Researcher: The target is a DUF1659 domain-containing protein from Thermotogota: MALGDTVVVGENEKRLSLLWDTGAVDENGDPVTRRQTIRVEATASDQDCYDIAYTLASLTTYTLVDISVSESTPLGPIT

The starting antibody Fv, numbered sequentially along each chain, is: VH: QVQLVQSGAEVKKPGASVKVSCKASGYTSRYDAFHWVRQAPGQGLEWIGKILIATLMTHFNQKFEDRATLTVDRSTSTVYMELSSLRSEDTAVYYCAKKTLKGKIYWGQGTTVTVSS VL: DIQMTQSPSSLSASVGDRVTITCRTSGNIYIRVAWYQQKPGKAPKLLIYNVKKLGDAVPSRFSGSGSGTDYTLTISSLQPEDFATYYCQHEYRRLWTFGGGTKVEIK

Structure prediction before any mutation:
Amino acid sequence: MALGDTVVVGENEKRLSLLWDTGAVDENGDPVTRRQTIRVEATASDQDCYDIAYTLASLTTYTLVDISVSESTPLGPIT
Amino acid sequence: QVQLVQSGAEVKKPGASVKVSCKASGYTSRYDAFHWVRQAPGQGLEWIGKILIATLMTHFNQKFEDRATLTVDRSTSTVYMELSSLRSEDTAVYYCAKKTLKGKIYWGQGTTVTVSS
Amino acid sequence: DIQMTQSPSSLSASVGDRVTITCRTSGNIYIRVAWYQQKPGKAPKLLIYNVKKLGDAVPSRFSGSGSGTDYTLTISSLQPEDFATYYCQHEYRRLWTFGGGTKVEIK
Repeated sequence: MALGDTVVVGENEKRLSLLWDTGAVDENGDPVTRRQTIRVEATASDQDCYDIAYTLASLTTYTLVDISVSESTPLGPIT
Repeated sequence: QVQLVQSGAEVKKPGASVKVSCKASGYTSRYDAFHWVRQAPGQGLEWIGKILIATLMTHFNQKFEDRATLTVDRSTSTVYMELSSLRSEDTAVYYCAKKTLKGKIYWGQGTTVTVSS
Repeated sequence: DIQMTQSPSSLSASVGDRVTITCRTSGNIYIRVAWYQQKPGKAPKLLIYNVKKLGDAVPSRFSGSGSGTDYTLTISSLQPEDFATYYCQHEYRRLWTFGGGTKVEIK
């Protein structure tokens, strides 16, 4: 692999990241939170991702504090 | 320096609606929640509901679920509570409170709402 | 539903006294508890959050403790400025519930 070689562009990946506040405190008085990451179809819309998160929030007593979406496209090695 | 400044006193008739504003100055994290609490004259504190800043999801005391609406104007860093179908029993001081993810809580100065015929 | 009972509803004490105020829940669960001081005509002031953490600029004579169903606020040596009404508050399943309050009066 050398500078200037042709890159191979990998398959786009889309992830939904959810930050949950459990409502508990640990022994030090710090809040207990959990981050959940869900792989979704690259074609899923932002609205689809929000609707998934909303539905998951309705199935738990945890508070959904944050919803974010990230996309990554791996850049592969040379040929 | 977190400060919450609420709108001024309101006098309303039964059946009307009231909309109270709460403007946050200083830092507000996307992880913060804004709560609304009221206190009738001579009574204790009563929770109305909350809104999450990042998700705009709301949770309410069941007593208020049908009458209360919480909204956020992010461009002005202002949270609003609207209470509809007012009755004399709704006469109270209404407070906003910001809760951080770490659990600290900051209170507004309160807004007196008087409902009388 | 989880009920929160604050006791006593009022107490009389002298400057220098140790004061303890209790909140009890109807369920045996770990919950977030906060304690507030309120003086007439003023907004509540945060004293203790997350059961035992001291709020900003709060004197160290205030402390919080508890677990399970029982939570306490302690004032180790009551000062003249501590005569006020005190409220506990818990967060359980995303909901806030306040205790009924404790009025601390001069003896």

Modeller: Every structure and outcome here is predicted, with no binding measured.

Researcher: How do heavy arginine 30 to aspartate, leucine 101 to tyrosine and lysine 102 to arginine alter the interaction?

Modeller: The predicted interaction is greatly diminished, and the mutant cannot be placed reliably. Originally, heavy Arg30 in CDR-H1 pairs with target Asp66, so aspartate could repel it. In CDR-H3, Leu101 rests against target Asp21, Thr33 and Val65, while Lys102 only grazes target Pro31. Blame cannot be divided.

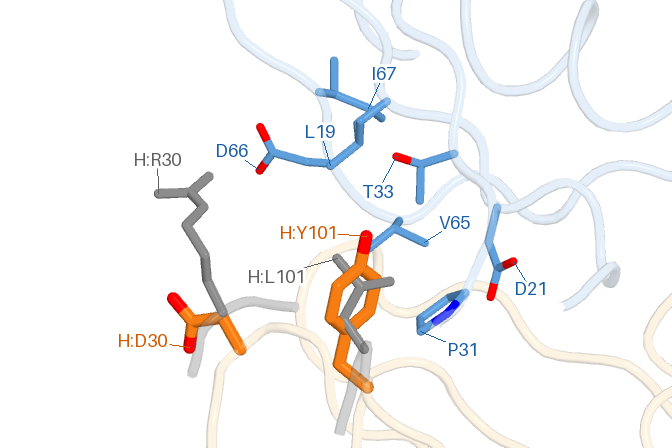
Heavy leucine 101 to tyrosine and arginine 30 to aspartate near target Asp21, Val65 and Asp66, with old side chains gray, new ones orange and target residues blue. These views use one predicted model apiece and draw its polar contacts as dashes; only those that persist from model to model count as bonds in the text.

Researcher: Would heavy arginine 30 to glutamine with light arginine 93 to aspartate hurt binding?

Modeller: Yes, it's predicted to hurt. Heavy Gln30 reduces the salt bridge with target Asp66 to a hydrogen bond, plausibly a weaker hold. Light residue 93, in CDR-L3, touches target Thr61 either way.

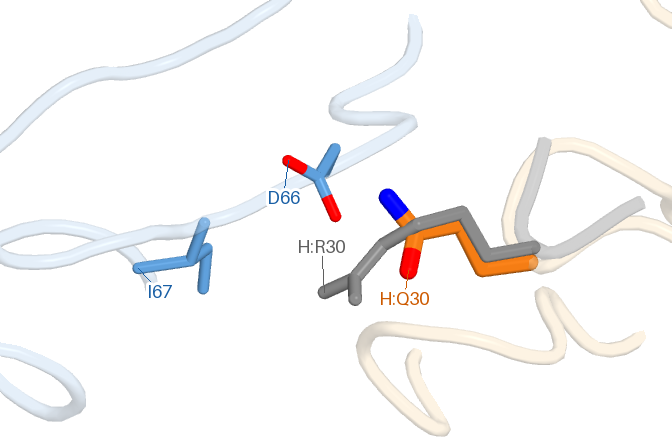
Heavy arginine 30 to glutamine, with target Asp66 and Ile67.

Researcher: Verdict on light tyrosine 30 to glutamate and arginine 94 to lysine?

Modeller: Neutral in the prediction, so the starting design remains the incumbent. Neither residue at light 30 holds a steady contact. Light Lys94 loses target Tyr62 but keeps hydrogen bonds to the backbone of target Ala57 and Thr60, which may suffice.

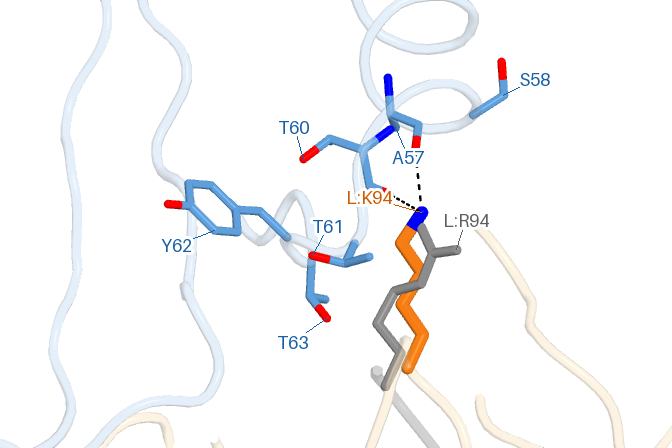
Light arginine 94 to lysine, with target Ala57, Thr60 and Tyr62.

Researcher: Characterise heavy tyrosine 31 to phenylalanine with leucine 101 to aspartate.

Modeller: Severely impaired predicted binding, with no dependable placement. Heavy Tyr31 lies against target Leu19 and Asp66, and phenylalanine removes only its hydroxyl. Heavy Asp101 looks more suspect, bringing negative charge toward target Asp21.

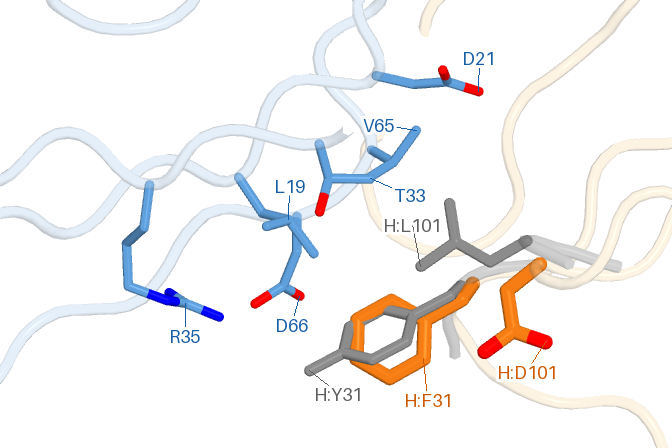
Heavy tyrosine 31 to phenylalanine and leucine 101 to aspartate, with target Leu19, Asp21 and Asp66.

Researcher: What is the impact of heavy tyrosine 31 to isoleucine, leucine 52 to threonine and threonine 55 to methionine?

Modeller: Predicted binding strength decreases. Heavy Ile31 trades target Leu19 for Val65. In CDR-H2, the shorter Thr52 loosens its contact with target Thr63, while Met55 keeps the backbone hydrogen bond to target Tyr50 but loses Val65. Poorer fit may explain it.

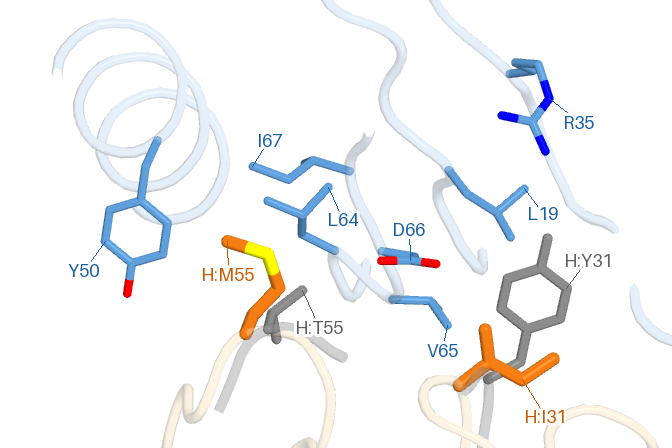
Heavy threonine 55 to methionine and tyrosine 31 to isoleucine, with target Leu19, Tyr50 and Val65.

Researcher: How do heavy methionine 57 to tyrosine, light arginine 32 to leucine and light asparagine 50 to leucine change the interaction?

Modeller: It is sharply diminished in the model, which finds no convincing arrangement. In the incumbent, heavy Met57 meets target Tyr54, Ala57 and Leu64. Light Arg32 forms a salt bridge with target Asp21, and light Asn50 hydrogen-bonds to the backbone of target Gly29. Leucine side chains can supply neither bond.

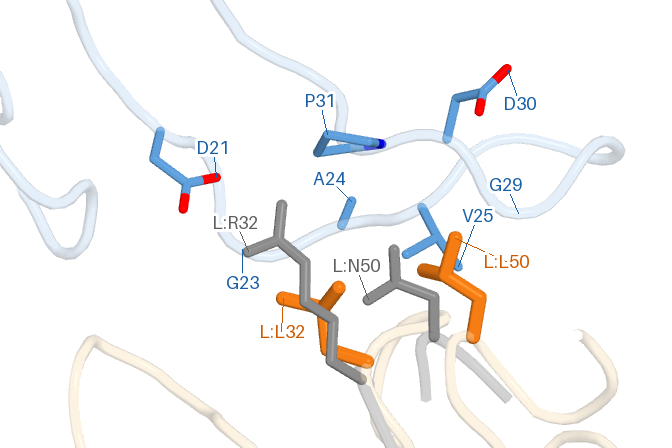
Light arginine 32 and asparagine 50 to leucine, laid onto the incumbent's pose, with target Asp21, Val25 and Gly29.

Researcher: Would heavy tyrosine 31 to arginine, with light tyrosine 30 to glutamate and arginine 94 to lysine, hurt?

Modeller: No, it should help, and this mutant becomes the incumbent. Heavy Arg31 still lies against target Leu19 and adds a salt bridge to Asp66, despite the like charge of target Arg35 nearby. The light pair was neutral alone, which points to Arg31 for the gain.

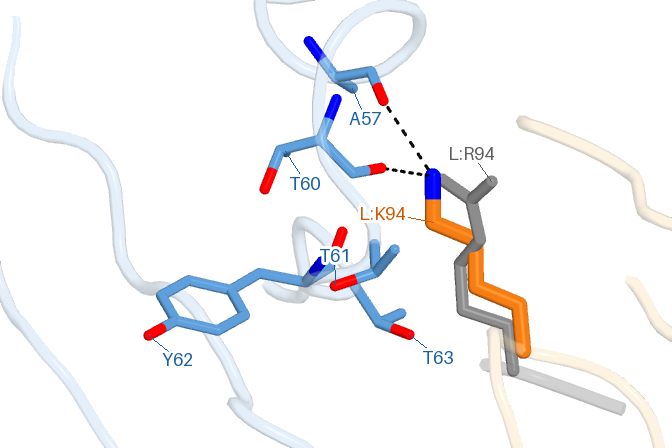
Light arginine 94 to lysine, with target Ala57, Thr60 and Thr61.

Researcher: Verdict on light isoleucine 31 to lysine and arginine 32 to phenylalanine?

Modeller: Detrimental, as predicted binding goes. Light 31 is marginal either way. Light Phe32 merely brushes target Gly23, surrendering the Asp21 salt bridge, the Ala24 backbone bond and contact with Val25 and Pro31. That is the likelier cause.

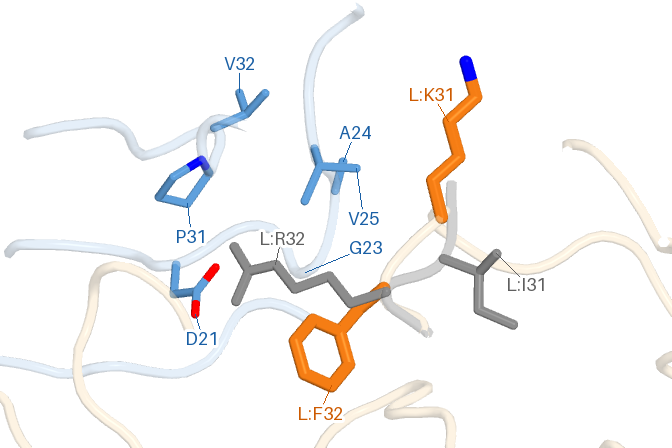
Light arginine 32 to phenylalanine and isoleucine 31 to lysine, with target Asp21, Gly23 and Val25.

Researcher: Characterise light isoleucine 29 to aspartate with valine 51 to methionine.

Modeller: Improved predicted binding, and both replacements carry forward. Neither new residue touches the target steadily, and light Val51 only skimmed target Val25. The contacts don't explain the gain.

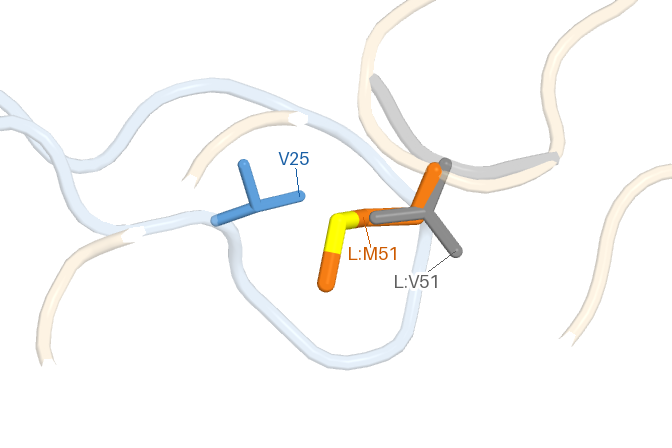
Light valine 51 to methionine, with target Val25.

Researcher: What is the impact of heavy threonine 55 to glutamate, with light arginines 32 and 93 to tyrosine?

Modeller: Predicted strength falls steeply, and the complex becomes uncertain. Heavy Glu55 puts charge where threonine meets the hydrophobic target Leu64 and Ile67. Light Tyr32 cannot form a salt bridge with target Asp21, and Tyr93 brings a ring near target Thr61. Any could contribute.

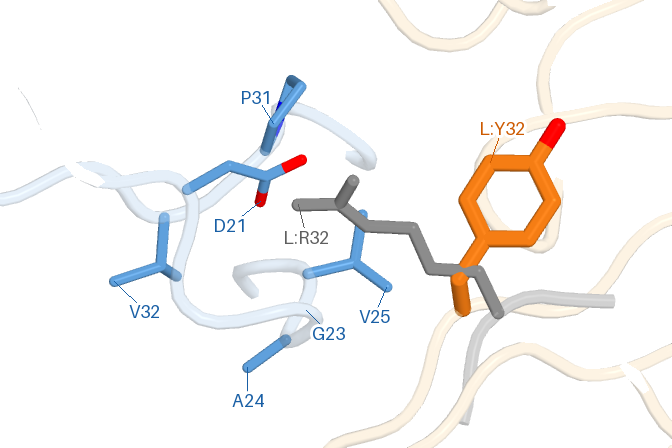
Light arginine 32 to tyrosine, with target Asp21, Ala24 and Val25.

Researcher: How do heavy arginine 31 to lysine, heavy methionine 57 to leucine and light arginine 32 to proline alter the interaction?

Modeller: The modelled interaction is diminished. Heavy Leu57 keeps target Tyr54, and light Pro32 still lies along target Gly23 to Val25, but its bridge to Asp21 is gone. Heavy Lys31 misses target Asp66, suggesting positive charge alone is insufficient there.

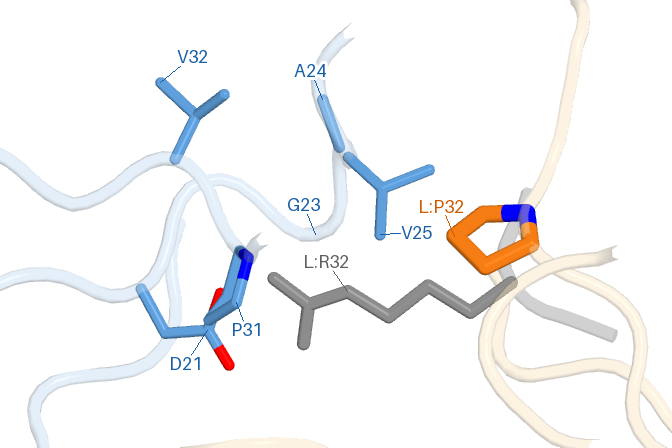
Light arginine 32 to proline, with target Asp21, Gly23, Ala24 and Val25.

Researcher: Would heavy alanine 54 to phenylalanine, heavy leucine 101 to arginine and light glutamate 30 to aspartate hurt?

Modeller: Yes, it's predicted to hurt badly. Heavy Phe54 loses alanine's contact with target Asp66. Heavy Arg101 leaves target Asp21, Thr33 and Val65 and only grazes Pro31, while light 30 stays peripheral. Both larger heavy side chains may fit poorly.

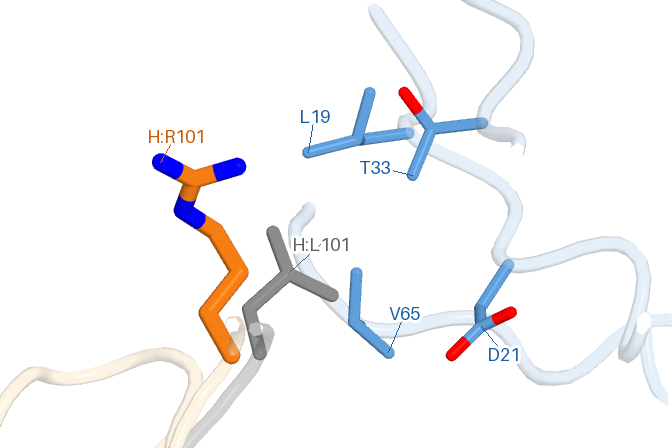
Heavy leucine 101 to arginine, with target Asp21, Thr33 and Val65.

Researcher: Verdict on heavy arginine 31 to glutamine, heavy alanine 54 to histidine and light glutamate 30 to asparagine?

Modeller: Detrimental in the model. Heavy Gln31 forfeits the salt bridge to target Asp66, and heavy His54 scarcely contacts that residue. Light Asn30 gains a hydrogen bond to the backbone of target Thr22, apparently too little to compensate.

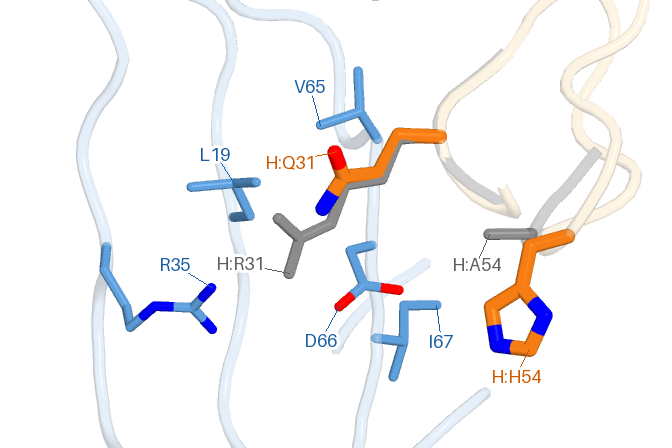
Heavy arginine 31 to glutamine and alanine 54 to histidine, with target Leu19, Asp66 and Ile67.

Researcher: Characterise heavy threonine 55 to serine, heavy leucine 101 to aspartate and light arginine 32 to threonine.

Modeller: Greatly impaired predicted binding. Heavy Ser55 keeps the backbone bond to target Tyr50 but, lacking a methyl, loses Leu64 and Ile67. Heavy Asp101 abandons leucine's contacts. Light Thr32 bonds only to the backbone of target Gly23. The losses probably accumulate.

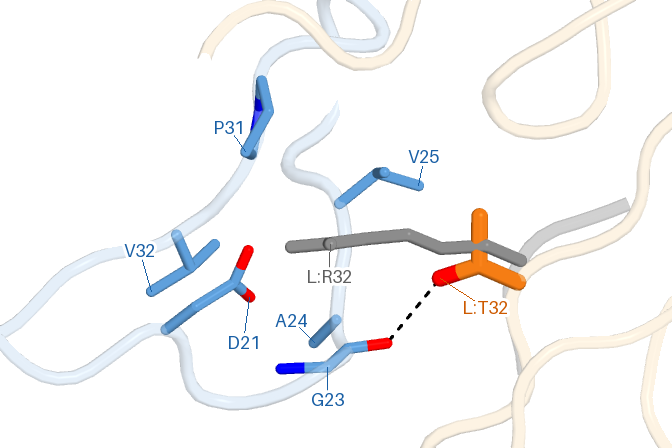
Light arginine 32 to threonine, with target Asp21, Gly23 and Val25.

Researcher: What is the impact of heavy lysine 99 to glutamine with light arginine 93 to serine?

Modeller: Predicted binding strength increases, giving a new incumbent. Heavy 99 has no steady contact before or after, and light Ser93 keeps target Thr61. Heavy Arg30 settles against target Asp66 and light Lys94 against Thr63, but other contacts fade, leaving the cause unclear.

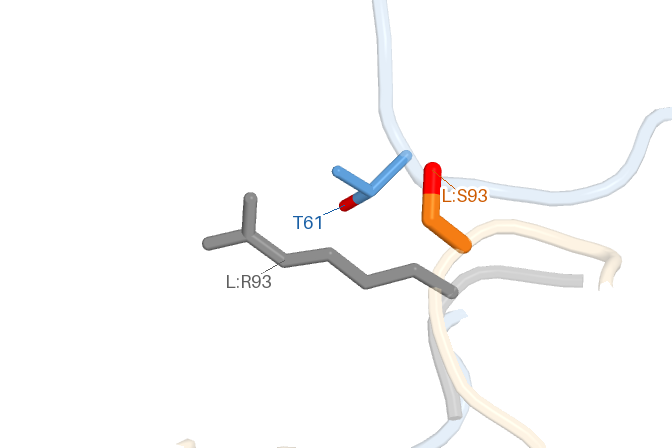
Light arginine 93 to serine, with target Thr61.

Researcher: How do heavy arginine 31 to tyrosine and light lysine 94 to arginine change the interaction?

Modeller: The predicted interaction is greatly diminished. Light Arg94 regains target Tyr62, but heavy Tyr31 gives up the salt bridge to target Asp66. That loss is the probable cause, consistent with the earlier gain from heavy Arg31.

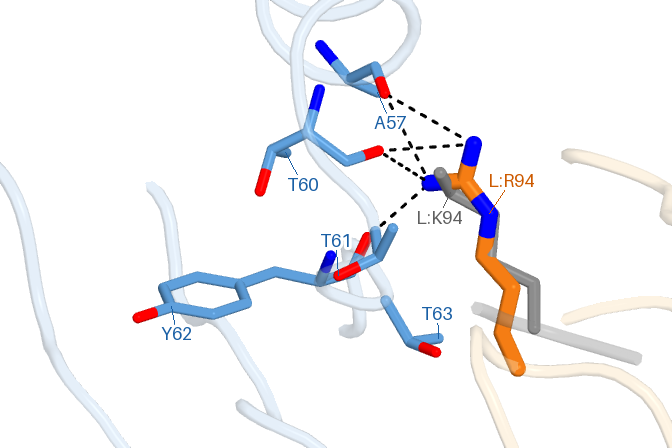
Light lysine 94 to arginine, with target Ala57, Thr60 and Tyr62.

Researcher: Which design is best overall?

Modeller: The incumbent, with heavy Arg31 and Gln99 and light Asp29, Glu30, Met51, Ser93 and Lys94. Its interface is confidently modelled, and its predicted binding far exceeds the starting design's.

Its sequence is: VH: QVQLVQSGAEVKKPGASVKVSCKASGYTSRRDAFHWVRQAPGQGLEWIGKILIATLMTHFNQKFEDRATLTVDRSTSTVYMELSSLRSEDTAVYYCAKQTLKGKIYWGQGTTVTVSS VL: DIQMTQSPSSLSASVGDRVTITCRTSGNDEIRVAWYQQKPGKAPKLLIYNMKKLGDAVPSRFSGSGSGTDYTLTISSLQPEDFATYYCQHEYSKLWTFGGGTKVEIK

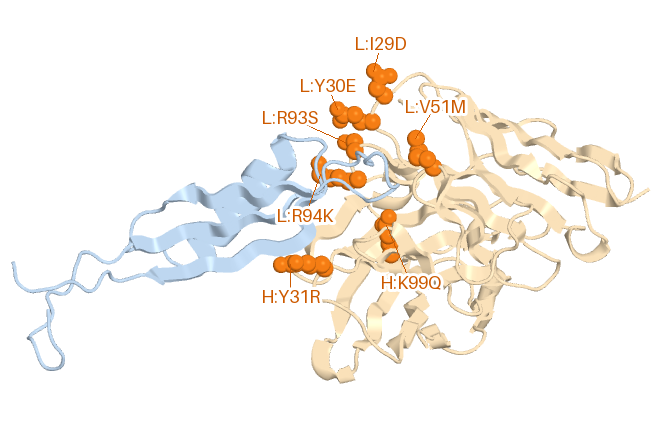
The whole final complex, target pale blue and binder pale orange, with side chains that differ from the start as orange spheres.

Researcher: What does this target want from a binder?

Modeller: The predictions favor positive side chains facing its aspartates: heavy Arg30 and Arg31 at target Asp66, light Arg32 at Asp21 and light Lys53 at Asp30. Heavy Arg31 has the clearest support. Light Asn50 and Lys94 donate hydrogen bonds to the target's backbone.

They also favor close nonpolar contact, from heavy Leu101 at target Val65, Leu52 at Thr63, Thr55 at Ile67 and Met57 at Tyr54 and Leu64, with a small residue at heavy 54.

They disfavor removing the arginines at heavy 30, heavy 31 or light 32, putting charge or a ring at heavy 101, and enlarging heavy 54. These replacements always come with others, so their individual costs remain inferences.